# Shaping an antibody interface against a DUF1330 protein

The starting design is an antibody Fv that sits across a largely helical face of its target, a DUF1330 domain-containing protein.

Target: MSSILPNDEALRALASNPDESIVVMLNLLKFRGEEGAQAYGRYMKNVSKILEARGARVVYSGKATELLVGDETWDAIILVEYPSRKVFLEMINSPEYQKAHVDREQGLERTVLYAMSSMGEGERFSK

Starting design: VH: DVQLQESGPSLVKPSQTLSLTCSVTGDSIYFQLWSWIRKFPGNRLEYMGYVAYDGSTEYNPSLKSRISITRDTSKNQYYLDLNSVTTEDTATYYCANYPLYYWGQGTLVTVSA VL: DIVLTQSPATLSVTPGNSVSLSCRASQSIYSKLHWYQQKSHESPRLLIKYASILESGIPSRFSGSGSGTDFTLSINSVETEDFGMYFCQQLGDWPLTFGGGTKLEIK

Numbering is sequential along each chain, without an antibody scheme. Binder residues are marked heavy or light, and all others belong to the target.

Heavy F31 in CDR-H1 rests in a hydrophobic patch formed by L5, L11, I92 and Y97. Heavy L33, heavy Y50 and heavy A52 gather around P95, and heavy E58 forms a salt bridge with K99. Further along that helix, the light chain covers V102, while heavy Y101 and light Y50 hydrogen-bond to E105.

All structures and binding effects here come from computation, and none is an experimental observation. Each variant is built from and compared with the incumbent, the best design so far.

## Variant 1

What happens with heavy F31Y/S56M and light Y50K?

Result: The modelled interaction gets much weaker. The variant has no reliable pose, so its contacts are unknown. The changes add a hydroxyl at the hydrophobic patch and remove the light-chain ring lying against V102, E105 and Q106. Either could hurt, and neither can be separated from the methionine introduced near P95.

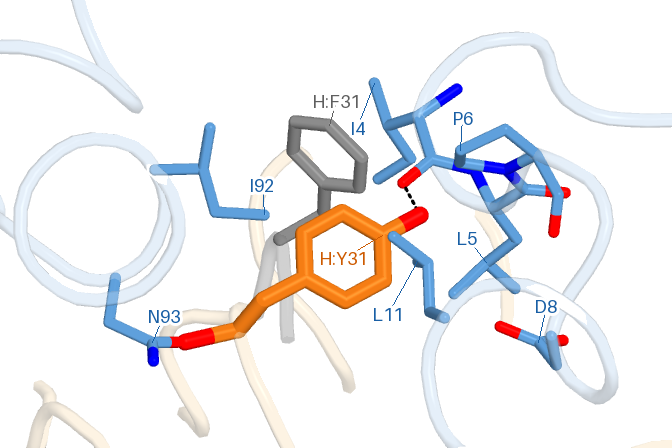
Heavy F31Y near target L5, L11 and I92, with the old side chain gray, the new one orange and target residues blue. Here and below, any dashes link polar atoms that lie close in one sampled model; only those that persist from model to model count as bonds in the text.

## Variant 2

How does heavy Y30W/L33K/Y101F fare?

Result: Predicted binding is far weaker, and the model cannot place the binder with confidence. The original residues meet N93, the P95 and Q98 surface, and E105, respectively. Extra bulk, a charge beside proline and a missing hydroxyl are all possible causes.

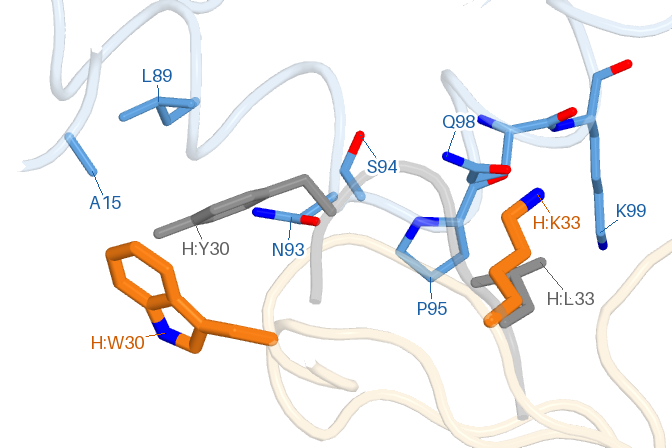
Heavy Y30W/L33K near target N93, P95 and Q98, with the variant overlaid on the earlier design's pose.

## Variant 3

What does heavy L33Q do alone?

Result: It greatly weakens the modelled interaction and leaves the pose uncertain. Leucine lies against P95 and Q98. Glutamine is similar in size but polar, which suggests that the proline ring prefers a hydrocarbon neighbor.

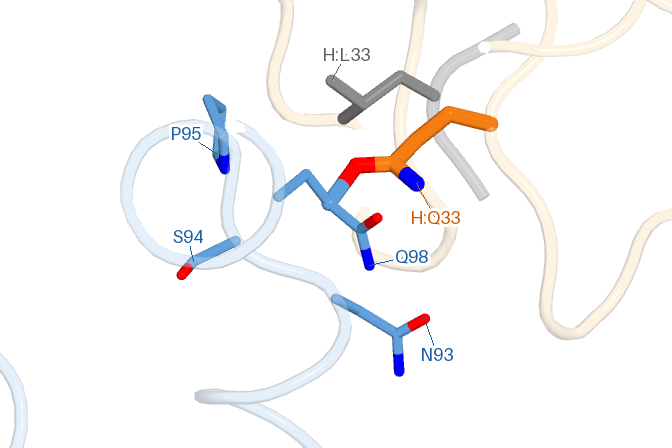
Heavy L33Q beside target P95 and Q98.

## Variant 4

What follows from light S31H in CDR-L1?

Result: The modelled interaction gets weaker. Serine donates a hydrogen bond to E35. The larger histidine may fit that space poorly, although no dependable pose is available to show it.

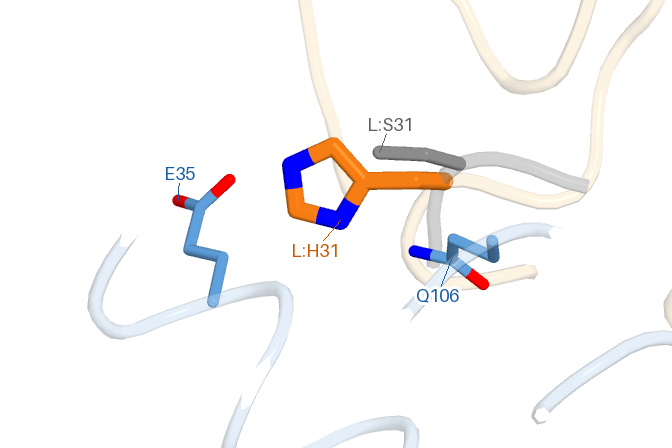
Light S31H with target E35 and Q106.

## Variant 5

How does the interface respond to heavy Y30A?

Result: Predicted binding weakens sharply, with no settled pose. Tyrosine leans on N93, and alanine probably offers too little surface to support this part of CDR-H1.

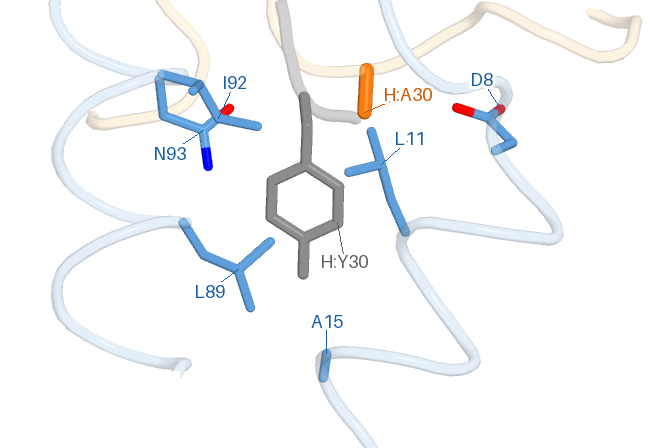
Heavy Y30A near target L11, I92 and N93.

## Variant 6

What about heavy S56K in CDR-H2?

Result: The modelled interaction is essentially unchanged, and the incumbent stays. Serine only grazes P95. Lysine rests against it but also approaches the positively charged R54, so repulsion may offset the added packing.

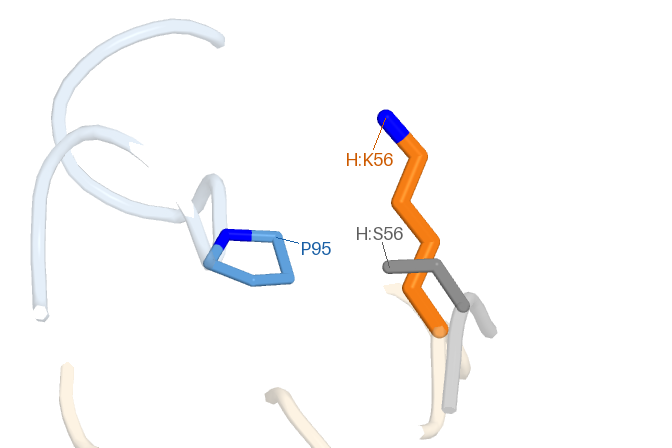
Heavy S56K beside target P95.

## Variant 7

What is the effect of heavy Y98N in CDR-H3?

Result: The modelled interaction becomes much weaker, and the pose is unresolved. Tyrosine only brushes Q98, K99 and V102, so its contacts do not explain a loss this large. The ring may help hold the loop in shape.

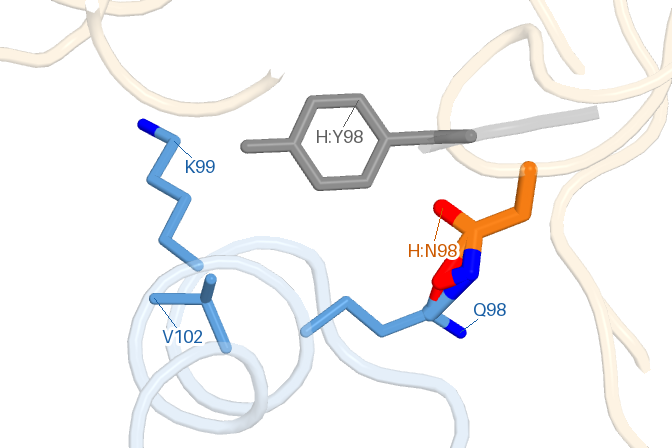
Heavy Y98N with target Q98, K99 and V102.

## Variant 8

Where does heavy I29L lead?

Result: The modelled interaction gets stronger, and this variant becomes the incumbent. Isoleucine scarcely reaches N93, whereas the leucine residue hydrogen-bonds to D8 through its backbone. Moving the side-chain branch away from the main chain may let the loop turn toward that aspartate.

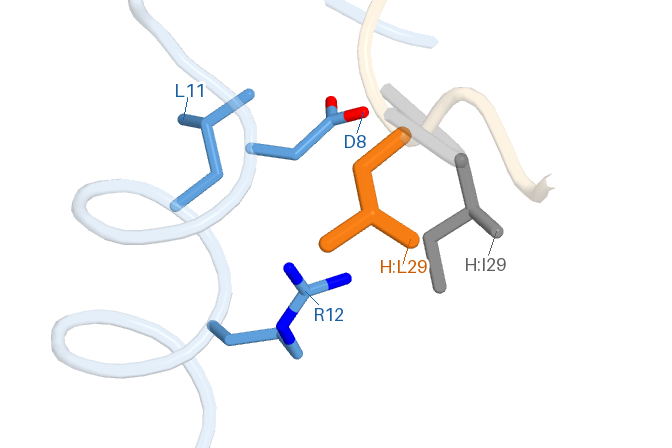
Heavy I29L near target D8, L11 and R12.

## Variant 9

How does heavy D27E compare?

Result: Predicted binding is much weaker, with no trustworthy pose. Aspartate makes only glancing contact with D8, and glutamate keeps the same charge. The contacts give no clear explanation, though the longer side chain might bring like charges closer or disturb the loop.

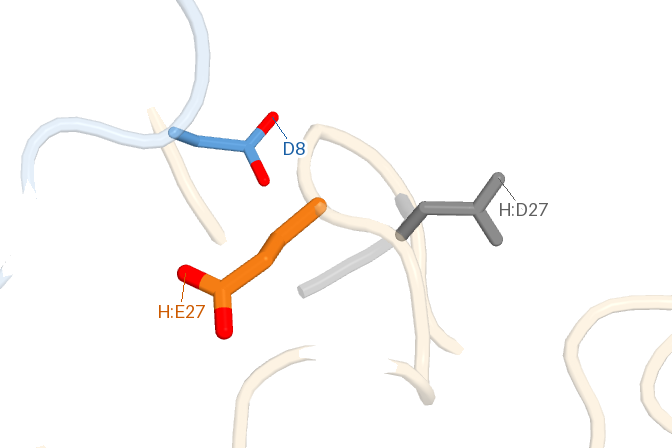
Heavy D27E beside target D8.

## Variant 10

What comes of heavy Q32T?

Result: The change strengthens the modelled interaction and is carried forward. A backbone hydrogen bond to Q98 gives way to marginal contact, so the contacts do not account for the gain. The shorter, branched threonine may suit the loop's conformation.

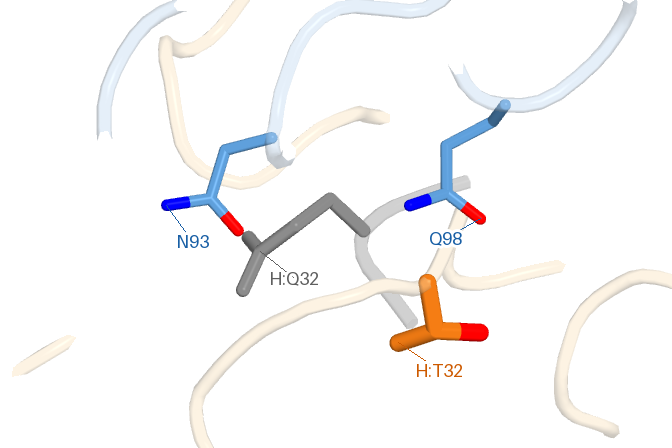
Heavy Q32T with target N93 and Q98.

## Variant 11

What does heavy S28L do?

Result: Predicted binding stays about level, so serine remains. Both residues bond to D8 through the backbone, and the leucine side chain finds no additional partner, which probably explains the tie.

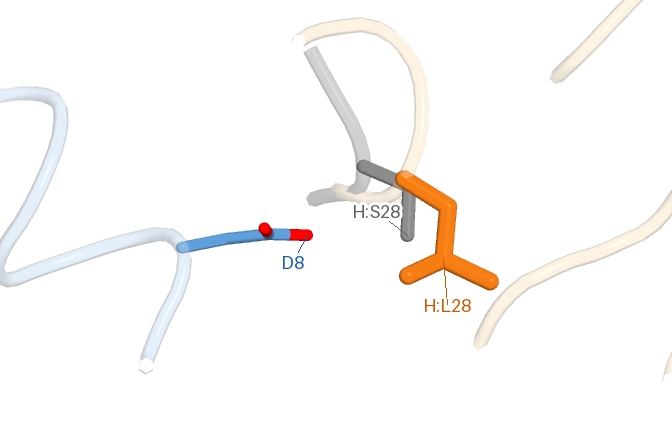
Heavy S28L beside target D8.

## Variant 12

What happens when heavy S28T is paired with light S31G?

Result: The modelled interaction grows stronger, and both changes enter the incumbent. Threonine loses the backbone bond to D8 and only skims D8 and R12. Glycine gives up the bond to E35 and lightly touches Q106. Meanwhile, light K32 gains packing against D103. A small resettling of the interface may outweigh the lost bonds, but neither change can be credited alone.

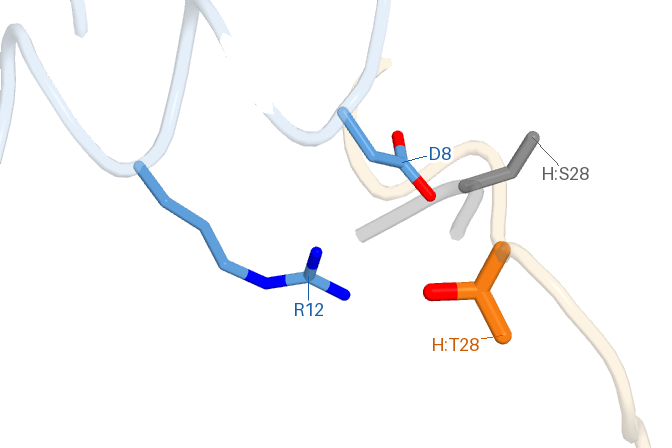
Heavy S28T near target D8 and R12.

## Variant 13

How does heavy T28Y/Y30L/Y53L turn out?

Result: A stronger modelled interaction makes this the new incumbent. Heavy Y28 lies along L5, P6 and N7, and heavy L30 fits against D8 and L11, whereas their predecessors in the previous incumbent hardly touch the target. Heavy L53 keeps the contact with N93.

The backbones of heavy residues 28 to 30 now hydrogen-bond to D8. Heavy D27 gains contact with N7 and a bond to the D8 backbone, while heavy F31 loses its backbone bond to Q98. A closer fit around the target's N-terminal segment plausibly explains the gain, though the changes are only tested together.

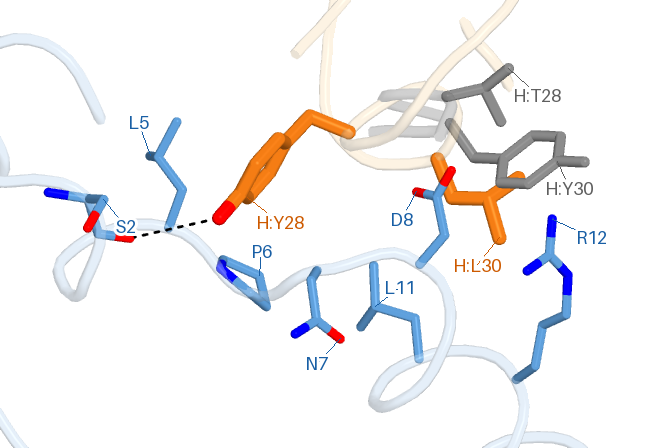
Heavy T28Y/Y30L near target L5, P6, N7, D8 and L11, with the earlier binder overlaid on the variant's pose.

## Variant 14

What is the effect of heavy F31T?

Result: The modelled interaction gets far weaker. Phenylalanine nestles among L5, P6, I92, Y97, Q98 and H101, while threonine offers only a backbone bond to Q98. Heavy Y28 also loses its hold on L5, P6 and N7, suggesting that the phenyl ring both fills the pocket and positions the surrounding loop.

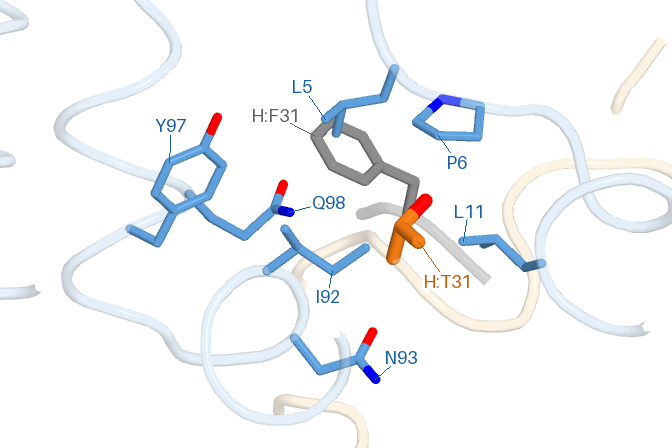
Heavy F31T among target L5, P6, I92, Y97 and Q98.

## Variant 15

What about heavy L29K/L53Y/Y98Q?

Result: Predicted binding weakens greatly, and no credible pose emerges. In the incumbent, heavy L29 bonds to D8, heavy L53 meets N93, and heavy Y98 presses against K99 and V102. Earlier incumbents accommodate heavy Y53, so the new charge and the lost CDR-H3 ring are likelier causes, the latter echoing variant 7.

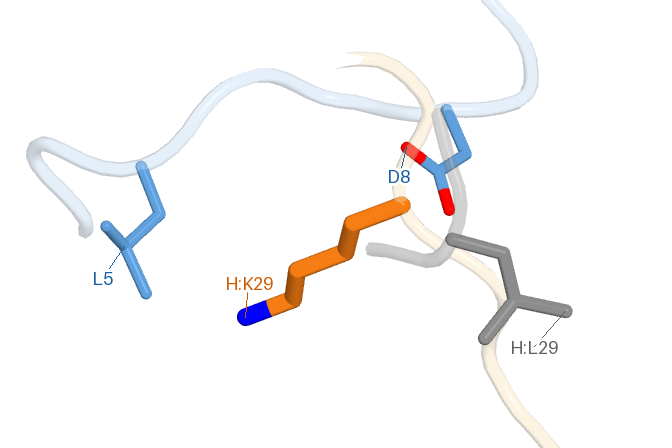
Heavy L29K near target L5 and D8.

## Variant 16

How does heavy L33N fare?

Result: The modelled interaction is much weaker, and the binder's placement is uncertain. As in variant 3, an amide replaces the leucine that covers P95 and Q98. Neither amide length serves, supporting a preference for nonpolar packing here.

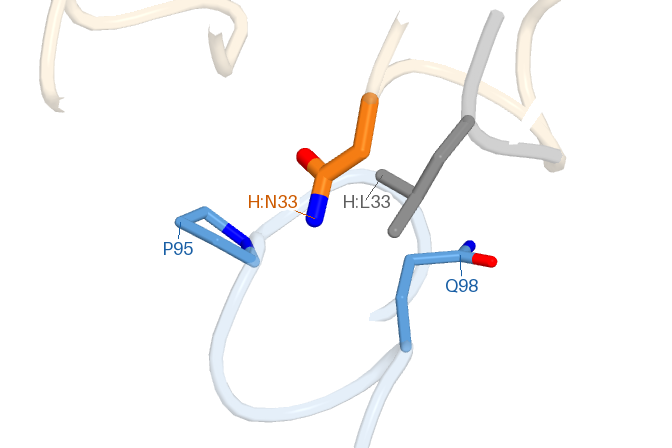
Heavy L33N beside target P95 and Q98.

## Variant 17

What follows from heavy L30T/D54N/Y101R?

Result: Together they make the modelled interaction far weaker. Heavy T30 keeps the backbone bond to D8 but lacks leucine's packing against D8 and L11. Heavy N54 loses both the packing and the backbone-to-backbone bond with N93. Heavy R101 leaves E105, despite its complementary charge, and merely grazes M1 and S2. Heavy D27 also releases N7 and D8. The losses are too widespread to assign to one change.

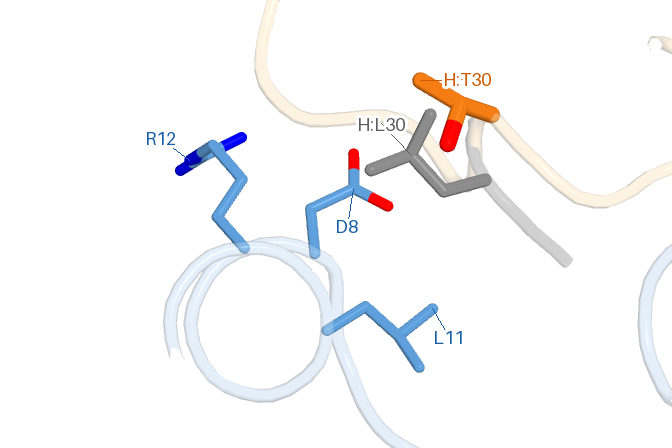
Heavy L30T near target D8, L11 and R12.

## The final design and what the target wants

The overall best is variant 13, which carries heavy S28Y/I29L/Y30L/Q32T/Y53L and light S31G relative to the start. Its modelled interaction is far stronger than the starting design's, and its interface is predicted with confidence.

Final design: VH: DVQLQESGPSLVKPSQTLSLTCSVTGDYLLFTLWSWIRKFPGNRLEYMGYVALDGSTEYNPSLKSRISITRDTSKNQYYLDLNSVTTEDTATYYCANYPLYYWGQGTLVTVSA VL: DIVLTQSPATLSVTPGNSVSLSCRASQSIYGKLHWYQQKSHESPRLLIKYASILESGIPSRFSGSGSGTDFTLSINSVETEDFGMYFCQQLGDWPLTFGGGTKLEIK

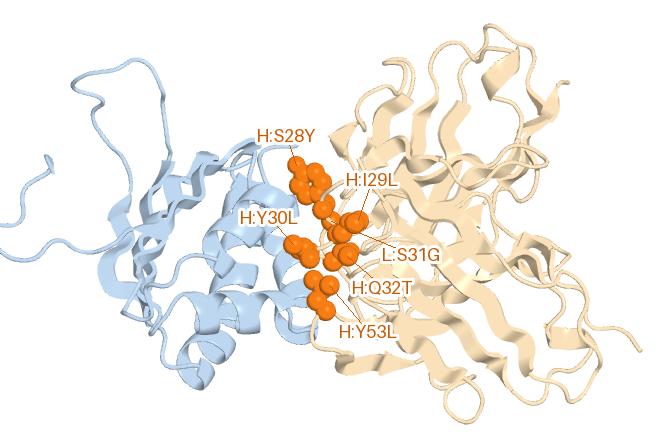
The final complex, with the target pale blue, the binder pale orange and side chains that differ from the start as orange spheres.

The predictions favor a CDR-H1 that presents its backbone to D8 and seats heavy F31 in the pocket between the target's N-terminal segment and I92 and Y97. The best combination surrounds this anchor with aspartate at heavy 27, tyrosine at heavy 28, leucines at heavy 29 and 30, and threonine at heavy 32.

Along the target helix, they favor nonpolar leucine at heavy 33 against P95 and an aromatic ring at heavy 98 beside K99 and V102. The final model also retains salt bridges from heavy E58 to K99 and from light K32 to D103, plus hydrogen bonds from heavy Y101 and light Y50 to E105, although no variant tests these individually.

The predictions argue against polar replacements at heavy 33, removing the rings at heavy 31 or 98, trimming heavy 30 to alanine, lengthening heavy D27 to glutamate, and placing histidine at light 31.